# Designing a nanobody against cytidine deaminase

The target is cytidine deaminase from Ditrysia.

Target sequence: MDNFKIVDFNSLSEHVQNLIKTAAEVRKRSYCPYSNFAVGCAIFTEEEGKVYTGCNIENSTLSPTLCAERTAIGKAVSEGHLKFKTVAVVAHQQDFTAPCGVCRQTLSEFRGSDGDIEVFLSRPTFDDVLCTTLSNLLPLSYISYKKDNIL

Starting nanobody, numbered sequentially along the chain: QVQLAESGGGLVQAGGSLRLSCAASGRLFSTGNVGWFRQAPGKERDFVAGINDDDDTPYYADSVKGRFTITRDNYKNTLYLQMDSLKPEDTAVYYCKGVDASDNILGARSVWGQGTLVTVSS

The two are predicted to dock like this:
């Protein structure tokens, strides 16, 4: 089975299409004066099925920049949601824009009850969508140590 | 390099039928969903019908369900659109779509044919 699937936006379920559209809308509010590269993210939570959004928030020194994903995570966690089912990321470039390594690791803390998160990468033109999971993006990830596994 | 070729368009009276064909070369139908879109004068390109890559199930826009049938012949690398019970509002240039992922999956992109005109007269 292919771990990375390219599907047509119109083949996706209605709720996934709406999540992607929601990420595209918040993308418009990005603060990205240094790169001029706006990214939006939308997170669908396991409990209550809430949607939390974020856009990238750049900093002139670069390192303090918050990615769209971490902005959305911060909102969801601050509202009491610790388990995510689905994440959509929208950016306007020819290649699909995958979450950076820091964002992948941050998402991994909040995997749903099935141990994973579905991930959809889209352009705001809603043409092709790359479908994958957090486990495919971050194989063999560090989650936490276990006391009984320490030598 | 675009290597999709649509054919089968033409003039037909309302209630009639047409069958569109799209021949592909290379791997344009081997990765990602494939399908048909159409563009009426002065409008944006609209989705018509597609085939899911992983299970070959078709999916349709509401406006064409029950009237249009999409099929794929993997041996001939050809996509078909059977259009029945045609209406004047089906008049448009019909485009075939494939996906080119030959470089890498993050760089995958839609590839379009040149289009074939379908005109449905009353």
């Amino acid at each position: 089975m292919d771990n990375f699937k390219i599907v047509d936006f119109n083949s996706l379920s209605e709720h996934v299409q709406n999540l992607i559209k929601t990420a595209a809308e918040v993308r418009k509010r990005s603060y990205c004066p240094y790169s001029n590269f706006a990214v939006g993210c939308a997170i669908f939570t396991e409990e209550e099925g809430k949607v939390y959004t974020g856009c990238n928030i750049e900093n002139s020194t670069l390192s303090p920049t918050l990615c769209a994903e971490r902005t959305a995570i911060g909102k969801a966690v601050s509202e009491g949601h610790l388990k995510f089912k689905t994440v959509a990321v929208v950016a306007h470039q020819q290649d699909f824009t995958a979450p950076c390594g820091v964002c992948r690791q941050t998402l991994s803390e909040f995997r749903g009850s099935d141990g994973d998160i579905e991930v959809f990468l889209s352009r705001p033109t809603f043409d092709d969508v790359l479908c994958t999971t957090l486990s495919n993006l971050l194989p063999l990830s560090y989650i936490s140590y276990k006391k009984d596994n320490i030598l | 390099q675009v290597q999709l070729a649509e054919s089968g368009g033409g003039l037909v009276q309302a209630g009639g039928s047409l069958r569109l064909s799209c021949a592909a070369s290379g791997r344009l139908f081997s990765t990602g969903n494939v399908g048909w879109f159409r563009q009426a004068p002065g409008k944006e390109r609209d989705f018509v019908a597609g085939i899911n890559d992983d299970d070959d199930t078709p999916y349709y826009a509401d406006s064409v369900k029950g009237r249009f049938t999409i099929t794929r012949d993997n041996y001939k690398n050809t996509l078909y659109l059977q259009m029945d019970s045609l209406k004047p509002e089906d008049t448009a240039v019909y485009y075939c779509k494939g996906v080119d992922a030959s470089d890498n999956i993050l760089g995958a992109r839609s590839v379009w044919g040149q289009g074939t005109l379908v005109t449905v007269s009353s």

Every structure and binding outcome here was predicted by computation, and none was measured.

## Mutant 1

The first mutant combined V to H at position 99 with R to N at position 109, both in CDR3. It was predicted to be deleterious relative to the starting design, which remained the reference.

Binder V99 had rested against target I6, and R109 against target Q94. The mutant could not be placed reliably, so its contacts were unknown. A polar histidine may suit the nonpolar I6 poorly, but the edits were not separated.

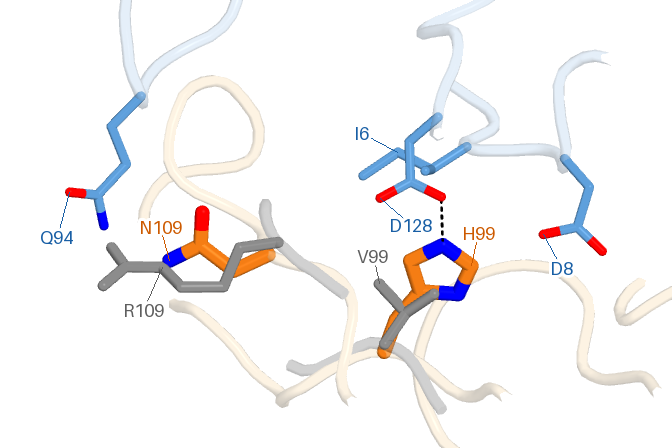
V to H at position 99 and R to N at position 109 near target I6, D8, Q94 and D128, with old side chains gray, new ones orange and target residues blue. Here and below, any dashes link polar atoms that lie close in one sampled model; the description keeps to bonds found in a majority of the models.

## Mutant 2

Two more CDR3 edits, A to E at position 108 and S to D at position 110, were predicted to be strongly deleterious.

Binder A108 had touched target I6, while S110 hydrogen-bonded to target D128. No dependable binding mode emerged. Carboxylates beside a hydrophobic residue and an aspartate plausibly brought both a desolvation cost and charge repulsion.

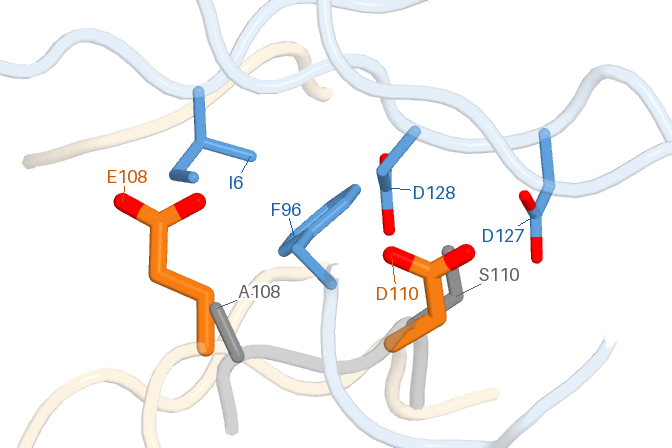
A to E at position 108 and S to D at position 110, overlaid on the reference pose near target I6, F96, D127 and D128.

## Mutant 3

N to T at position 33 in CDR1, with G to R at position 107 in CDR3, was predicted to be beneficial and became the reference.

Like N33, binder T33 paired its backbone with target I6 and lay against V7. It gave up contacts with target D8 and S11 but added a hydrogen bond to the I6 backbone. Where G107 had only grazed target D95, R107 packed against it and formed a salt bridge, although binder A108 left target I6. Either edit could have supplied the gain.

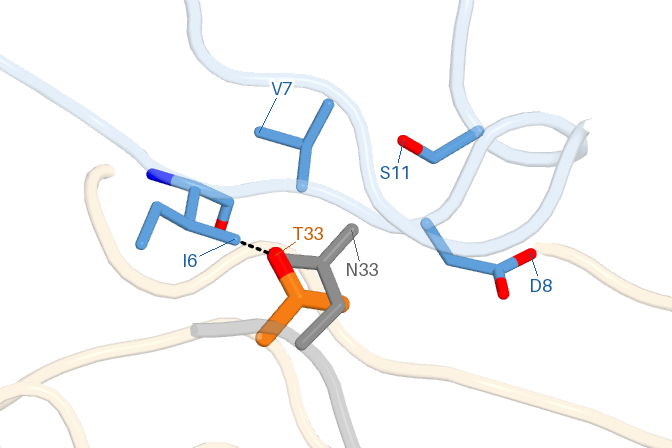
N to T at position 33, beside target I6, V7, D8 and S11.

## Mutant 4

Three CDR3 edits came together: I to V at position 105, L to I at position 106 and S to H at position 110. The combination was predicted to be deleterious.

Binder I105 had nestled among target F4, I6 and L130. L106 had met target F96 through both packing and a backbone hydrogen bond, and S110 had bonded to target D128. With the mutant's placement uncertain, none of the edits could be singled out.

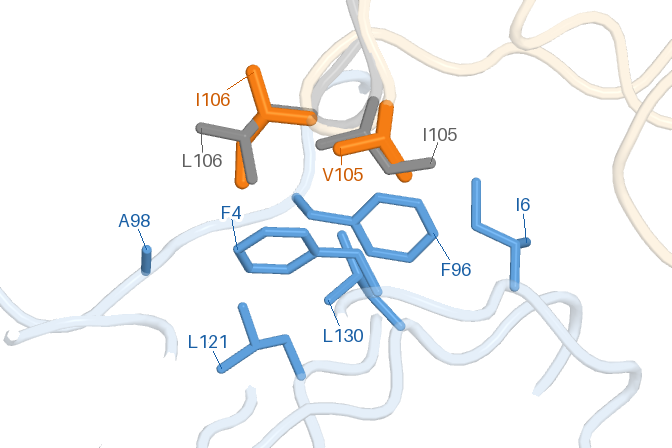
I to V at position 105 and L to I at position 106, among target F4, I6, F96, A98 and L130.

## Mutant 5

This mutant carried T to D at position 33, N to Y at position 52 in CDR2, and I to P at position 105. It too was predicted to be deleterious.

The edits replaced binder T33 along target I6 and V7, N52 with its hydrogen bond to target S11, and I105 in the hydrophobic patch. No trustworthy complex was obtained, though an aspartate near target D8 might have been repelled.

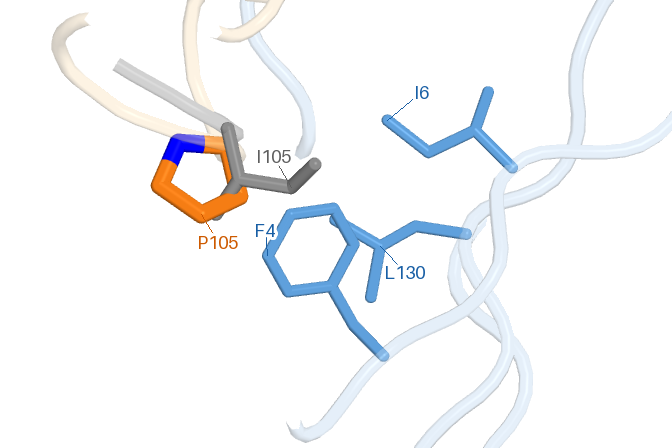
I to P at position 105, near target F4, I6 and L130.

## Mutant 6

On its own, S to G at position 110 was predicted to be strongly deleterious.

Glycine removed the hydroxyl that had bonded to target D128, and the binder no longer settled into a clear pose. That bond probably mattered, although glycine's flexibility could also have loosened the end of CDR3.

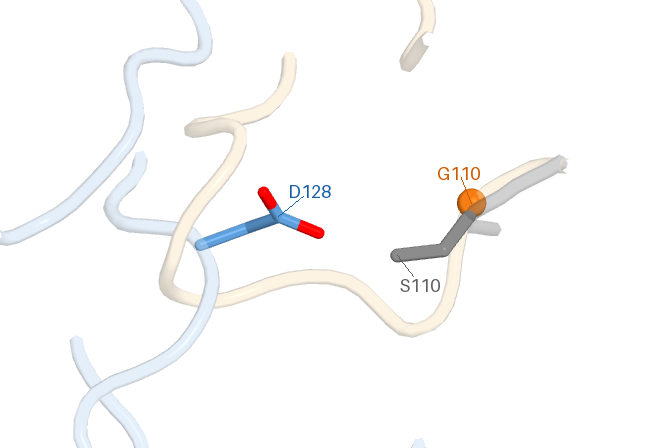
S to G at position 110, overlaid on the reference pose beside target D128.

## Mutant 7

R to K at position 107 was predicted to be neutral and was not kept.

Binder K107 preserved the salt bridge to target D95 without arginine's packing, and binder T33 gained contact with target D8. Either positive side chain appeared to serve here.

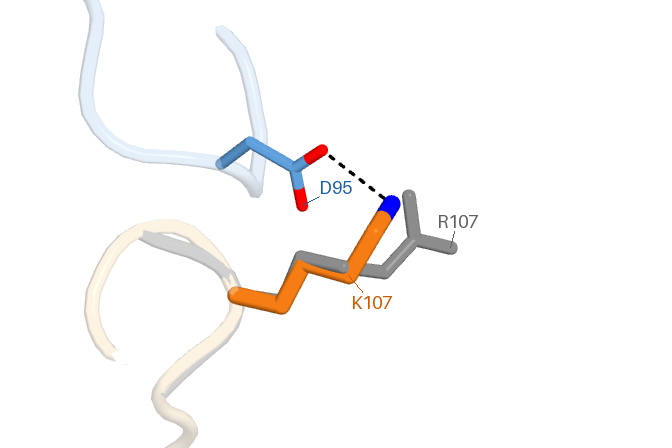
R to K at position 107, facing target D95.

## Mutant 8

The CDR1 edit T to G at position 31 was predicted to be beneficial, giving a new reference.

Binder T31 had made no lasting contact, whereas G31 formed a backbone hydrogen bond with target I6. Binder F29 also reached I6 and L106 reached target A98, while Y59 lost target D8. Removing a branched side chain probably let the loop lie closer to the target strand.

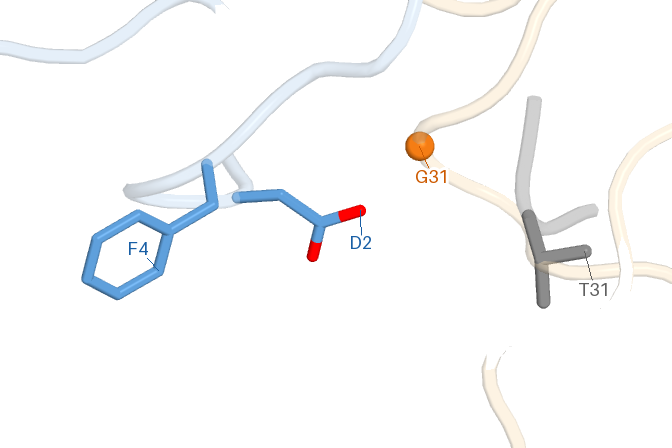
T to G at position 31, near target D2 and F4.

## Mutant 9

Tested alone, I to P at position 105 was predicted to be deleterious.

Of target F4, I6 and L130, proline retained only F4. Binder A108 regained I6, but CDR1 lost the F29 and G31 contacts with I6 and the T33 hydrogen bond to the target D8 backbone. The cost may have come from this wider loosening as well as the smaller hydrophobic contact.

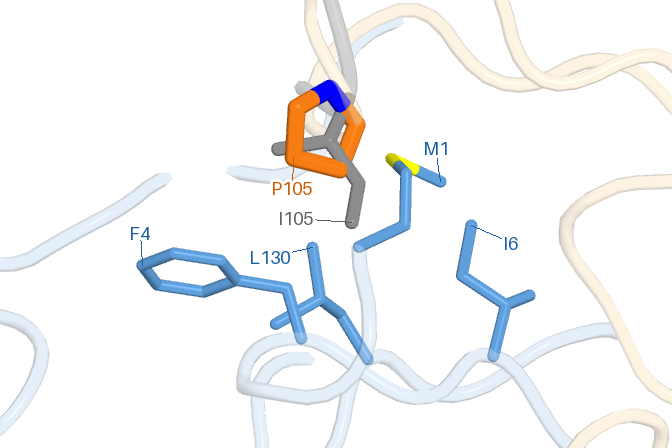
I to P at position 105, with target M1, F4, I6 and L130.

## Mutant 10

Y to F at position 59 in CDR2, L to F at position 106 and R to H at position 109 were together predicted to be deleterious.

Binder F59 added target N10 to the existing S11 contact. F106 kept the backbone bond to target F96, but its side chain moved from F96 and A98 to F4 and L130. H109, like the arginine, made only glancing contact. Despite gains elsewhere, including backbone hydrogen bonds from binder A108 and S110, binder F29 and G31 lost target I6, and binder D54 lost its packing against target K5. The bulkier ring at 106 may have shifted the binder.

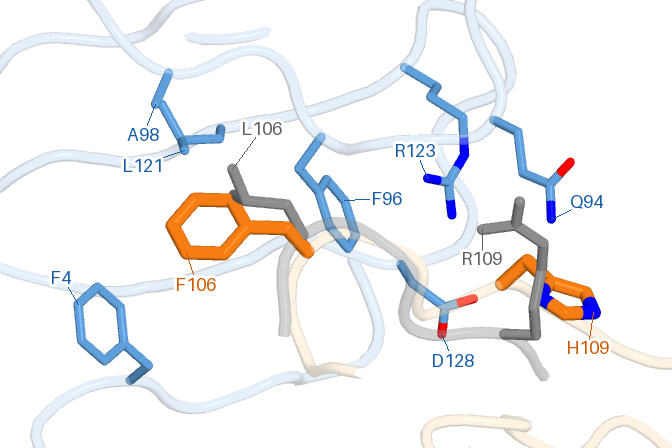
L to F at position 106 and R to H at position 109, near target F4, Q94, F96, A98, R123 and D128.

## Mutant 11

The pair G to S at position 31 and V to I at position 99 was predicted to be neutral, so the reference stood.

Binder S31 kept the backbone bond to target I6, added a hydrogen bond to target D2 and touched K5. I99 met I6 as valine had. Position 31 thus seemed to accept a small unbranched side chain, though the added contacts brought no net gain.

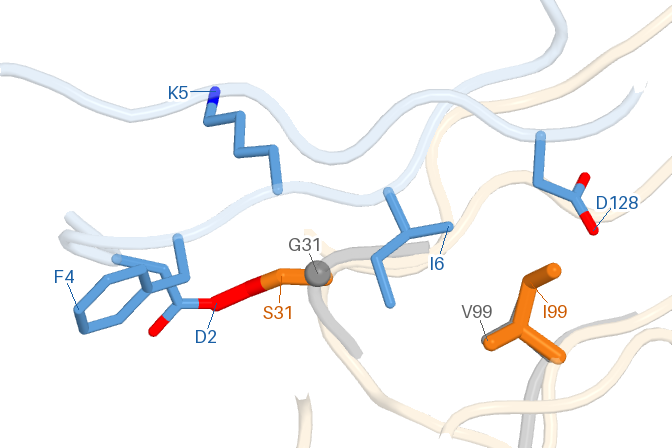
G to S at position 31 and V to I at position 99, around target D2, K5 and I6.

## Mutant 12

Within CDR3, I to P at position 105, R to G at position 107 and R to K at position 109 were jointly predicted to be deleterious.

Binder P105 only skimmed the hydrophobic patch, G107 gave up the salt bridge to target D95, and K109 remained peripheral. Renewed contact between binder A108 and target I6 apparently could not make up for weakening both the nonpolar and the charged attachment.

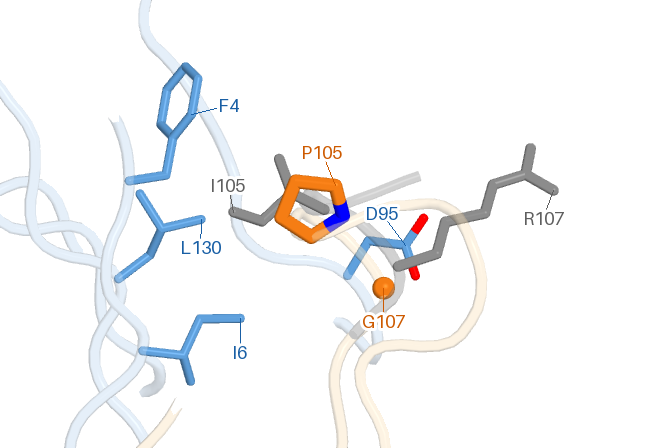
I to P at position 105 and R to G at position 107, near target F4, I6, D95 and L130.

## Mutant 13

Next came G to Q at position 32, T to V at position 33 and Y to S at position 59. This set was predicted to be deleterious.

Binder Q32 still only brushed target I6, and S59 still touched target S11. V33 kept its backbone pairing and packed against target I6 and V7, but had no hydroxyl to bond to the D8 backbone. Binder framework residues F37 and F47 gained target D8, while F29 and G31 lost I6. A less snug CDR1 was a plausible cause.

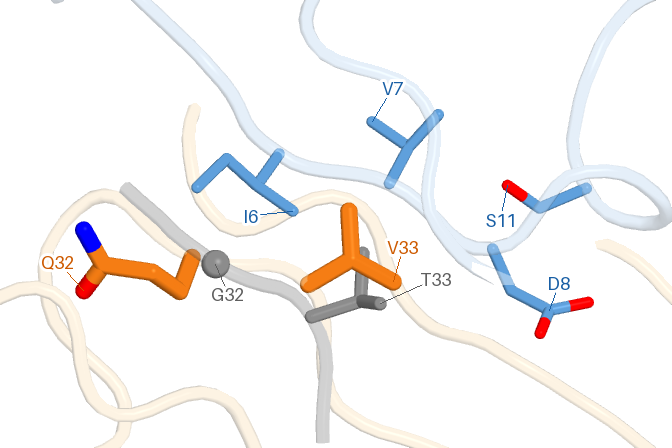
G to Q at position 32 and T to V at position 33, along target I6, V7, D8 and S11.

## Mutant 14

Three CDR2 edits, N to Y at position 52, D to L at position 53 and P to T at position 58, were predicted to be strongly beneficial. All were carried into the new reference.

Binder N52 had by now barely reached target S11. Y52 packed against V7 and S11 and hydrogen-bonded to both the backbone and side chain of S11. L53 made no steady contact, but removed a negative charge near target D2. Position 58 stayed clear of the target, and binder F29 gained packing against target K5 as D54 lost it.

Better packing and reduced repulsion could both have helped. Y52 had also appeared in mutant 5, a reminder that a combination's outcome cannot be assigned to each member.

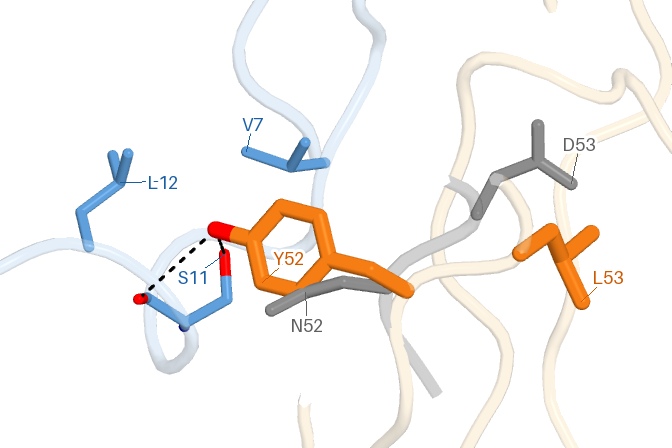
N to Y at position 52 and D to L at position 53, near target V7, S11 and L12.

## Mutant 15

The single edit T to M at position 33 was predicted to be strongly deleterious.

Binder M33 kept the backbone pairing with target I6 and the V7 contact, but lost the bond to the D8 backbone and extended to S11. Binder Y52 lost its hydrogen bonds to S11, suggesting that methionine intruded on its space. New bonds from binder S30 and G31 to target D2 did not compensate.

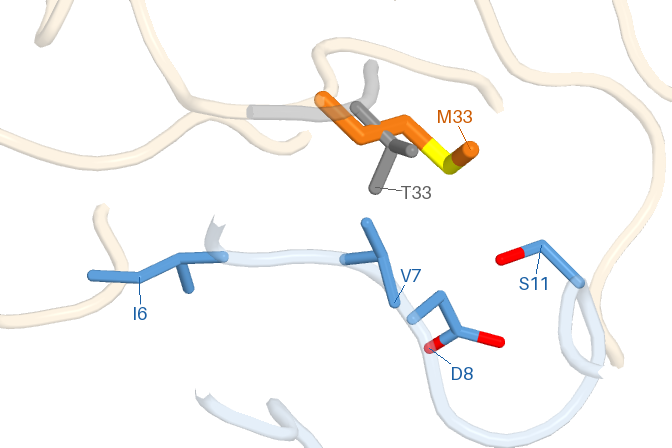
T to M at position 33, beside target I6, V7, D8 and S11.

## Mutant 16

D to E at position 100, I to P at position 105 and S to T at position 110, all in CDR3, were predicted to be neutral and were not adopted.

Binder position 100 had no steady contact either way. P105 held only target F4, while T110 preserved the bond to target D128. Binder K97 gained a hydrogen bond to the target D127 backbone and V99 reached D128, perhaps offsetting the lost packing.

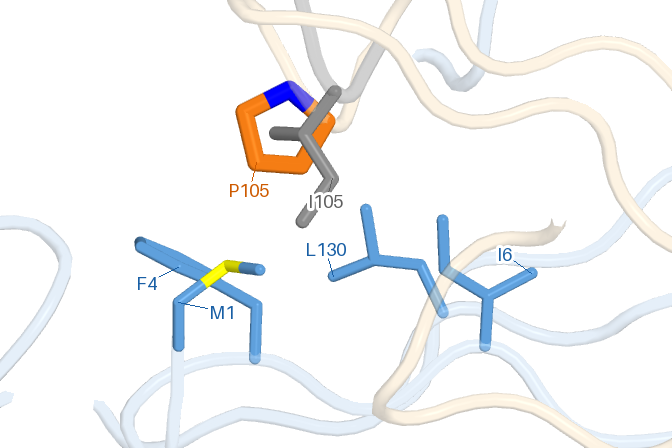
I to P at position 105, near target M1, F4, I6 and L130.

## Mutant 17

By itself, S to T at position 110 was also predicted to be neutral, leaving the reference unchanged.

Threonine maintained the hydrogen bond to target D128, and binder K97 again reached the target D127 backbone. Set beside the glycine result, this suggested that the position needed a small hydroxyl-bearing side chain.

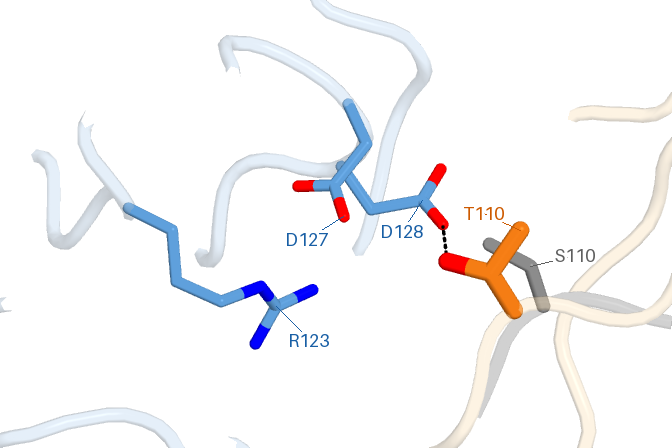
S to T at position 110, beside target R123, D127 and D128.

## Mutant 18

I to P at position 105, made alone on the current reference, was predicted to be neutral and was not retained.

Proline again kept only target F4. Binder F29 gained F4, while T33 lost its backbone bond to target I6. Unlike in mutant 9, the G31 bond survived. The edited CDR2 may have steadied the complex enough to tolerate proline, although the contacts did not settle this.

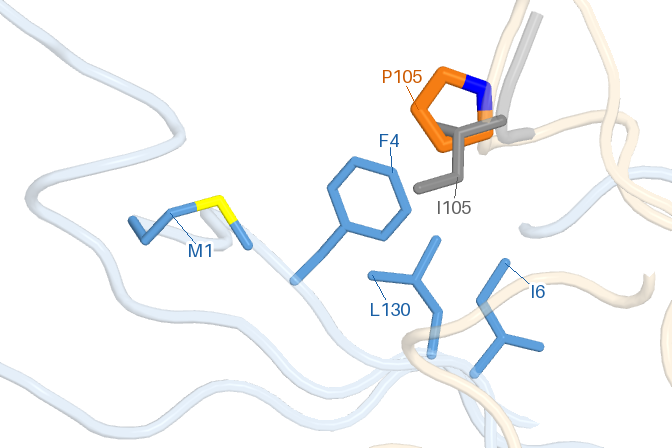
I to P at position 105, shown with target M1, F4, I6 and L130.

## What the predictions favor

Mutant 14 was the best design overall, with a confidently modelled interface and a large predicted improvement over the start. It carried G31, T33, Y52, L53, T58 and R107.

Final sequence: QVQLAESGGGLVQAGGSLRLSCAASGRLFSGGTVGWFRQAPGKERDFVAGIYLDDDTTYYADSVKGRFTITRDNYKNTLYLQMDSLKPEDTAVYYCKGVDASDNILRARSVWGQGTLVTVSS

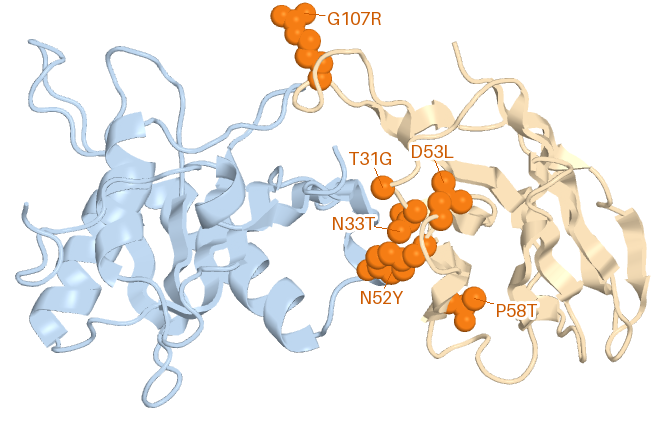
The final complex, with the target pale blue, the binder pale orange and side chains that differ from the start as orange spheres.

The predictions favored a CDR1 lying closely along the target strand from K5 to D8. Glycine or serine at binder position 31 allowed backbone pairing with target I6, and threonine at 33 offered a compact side chain that could also hydrogen-bond. In CDR2, the favored combination put tyrosine at 52 against target V7 and S11 and an uncharged residue at 53. Binder D54 paired with target K5, while F47 and Y59 covered target N10.

In CDR3, aliphatic residues at 99, 105 and 106 suited the nonpolar surface of target F4, I6, F96 and L130. The target's acidic residues were met by binder K97 at D8 and D128, arginine or lysine at 107 beside D95, and serine or threonine at 110 beside D128.

The clearest things to avoid were glycine at 110 and methionine at 33. Added negative charge near the target's aspartates also looked unfavorable, though it was tested only in combinations. Proline at 105 was at best neutral in the predictions, and whether it was tolerated depended on the rest of the binder.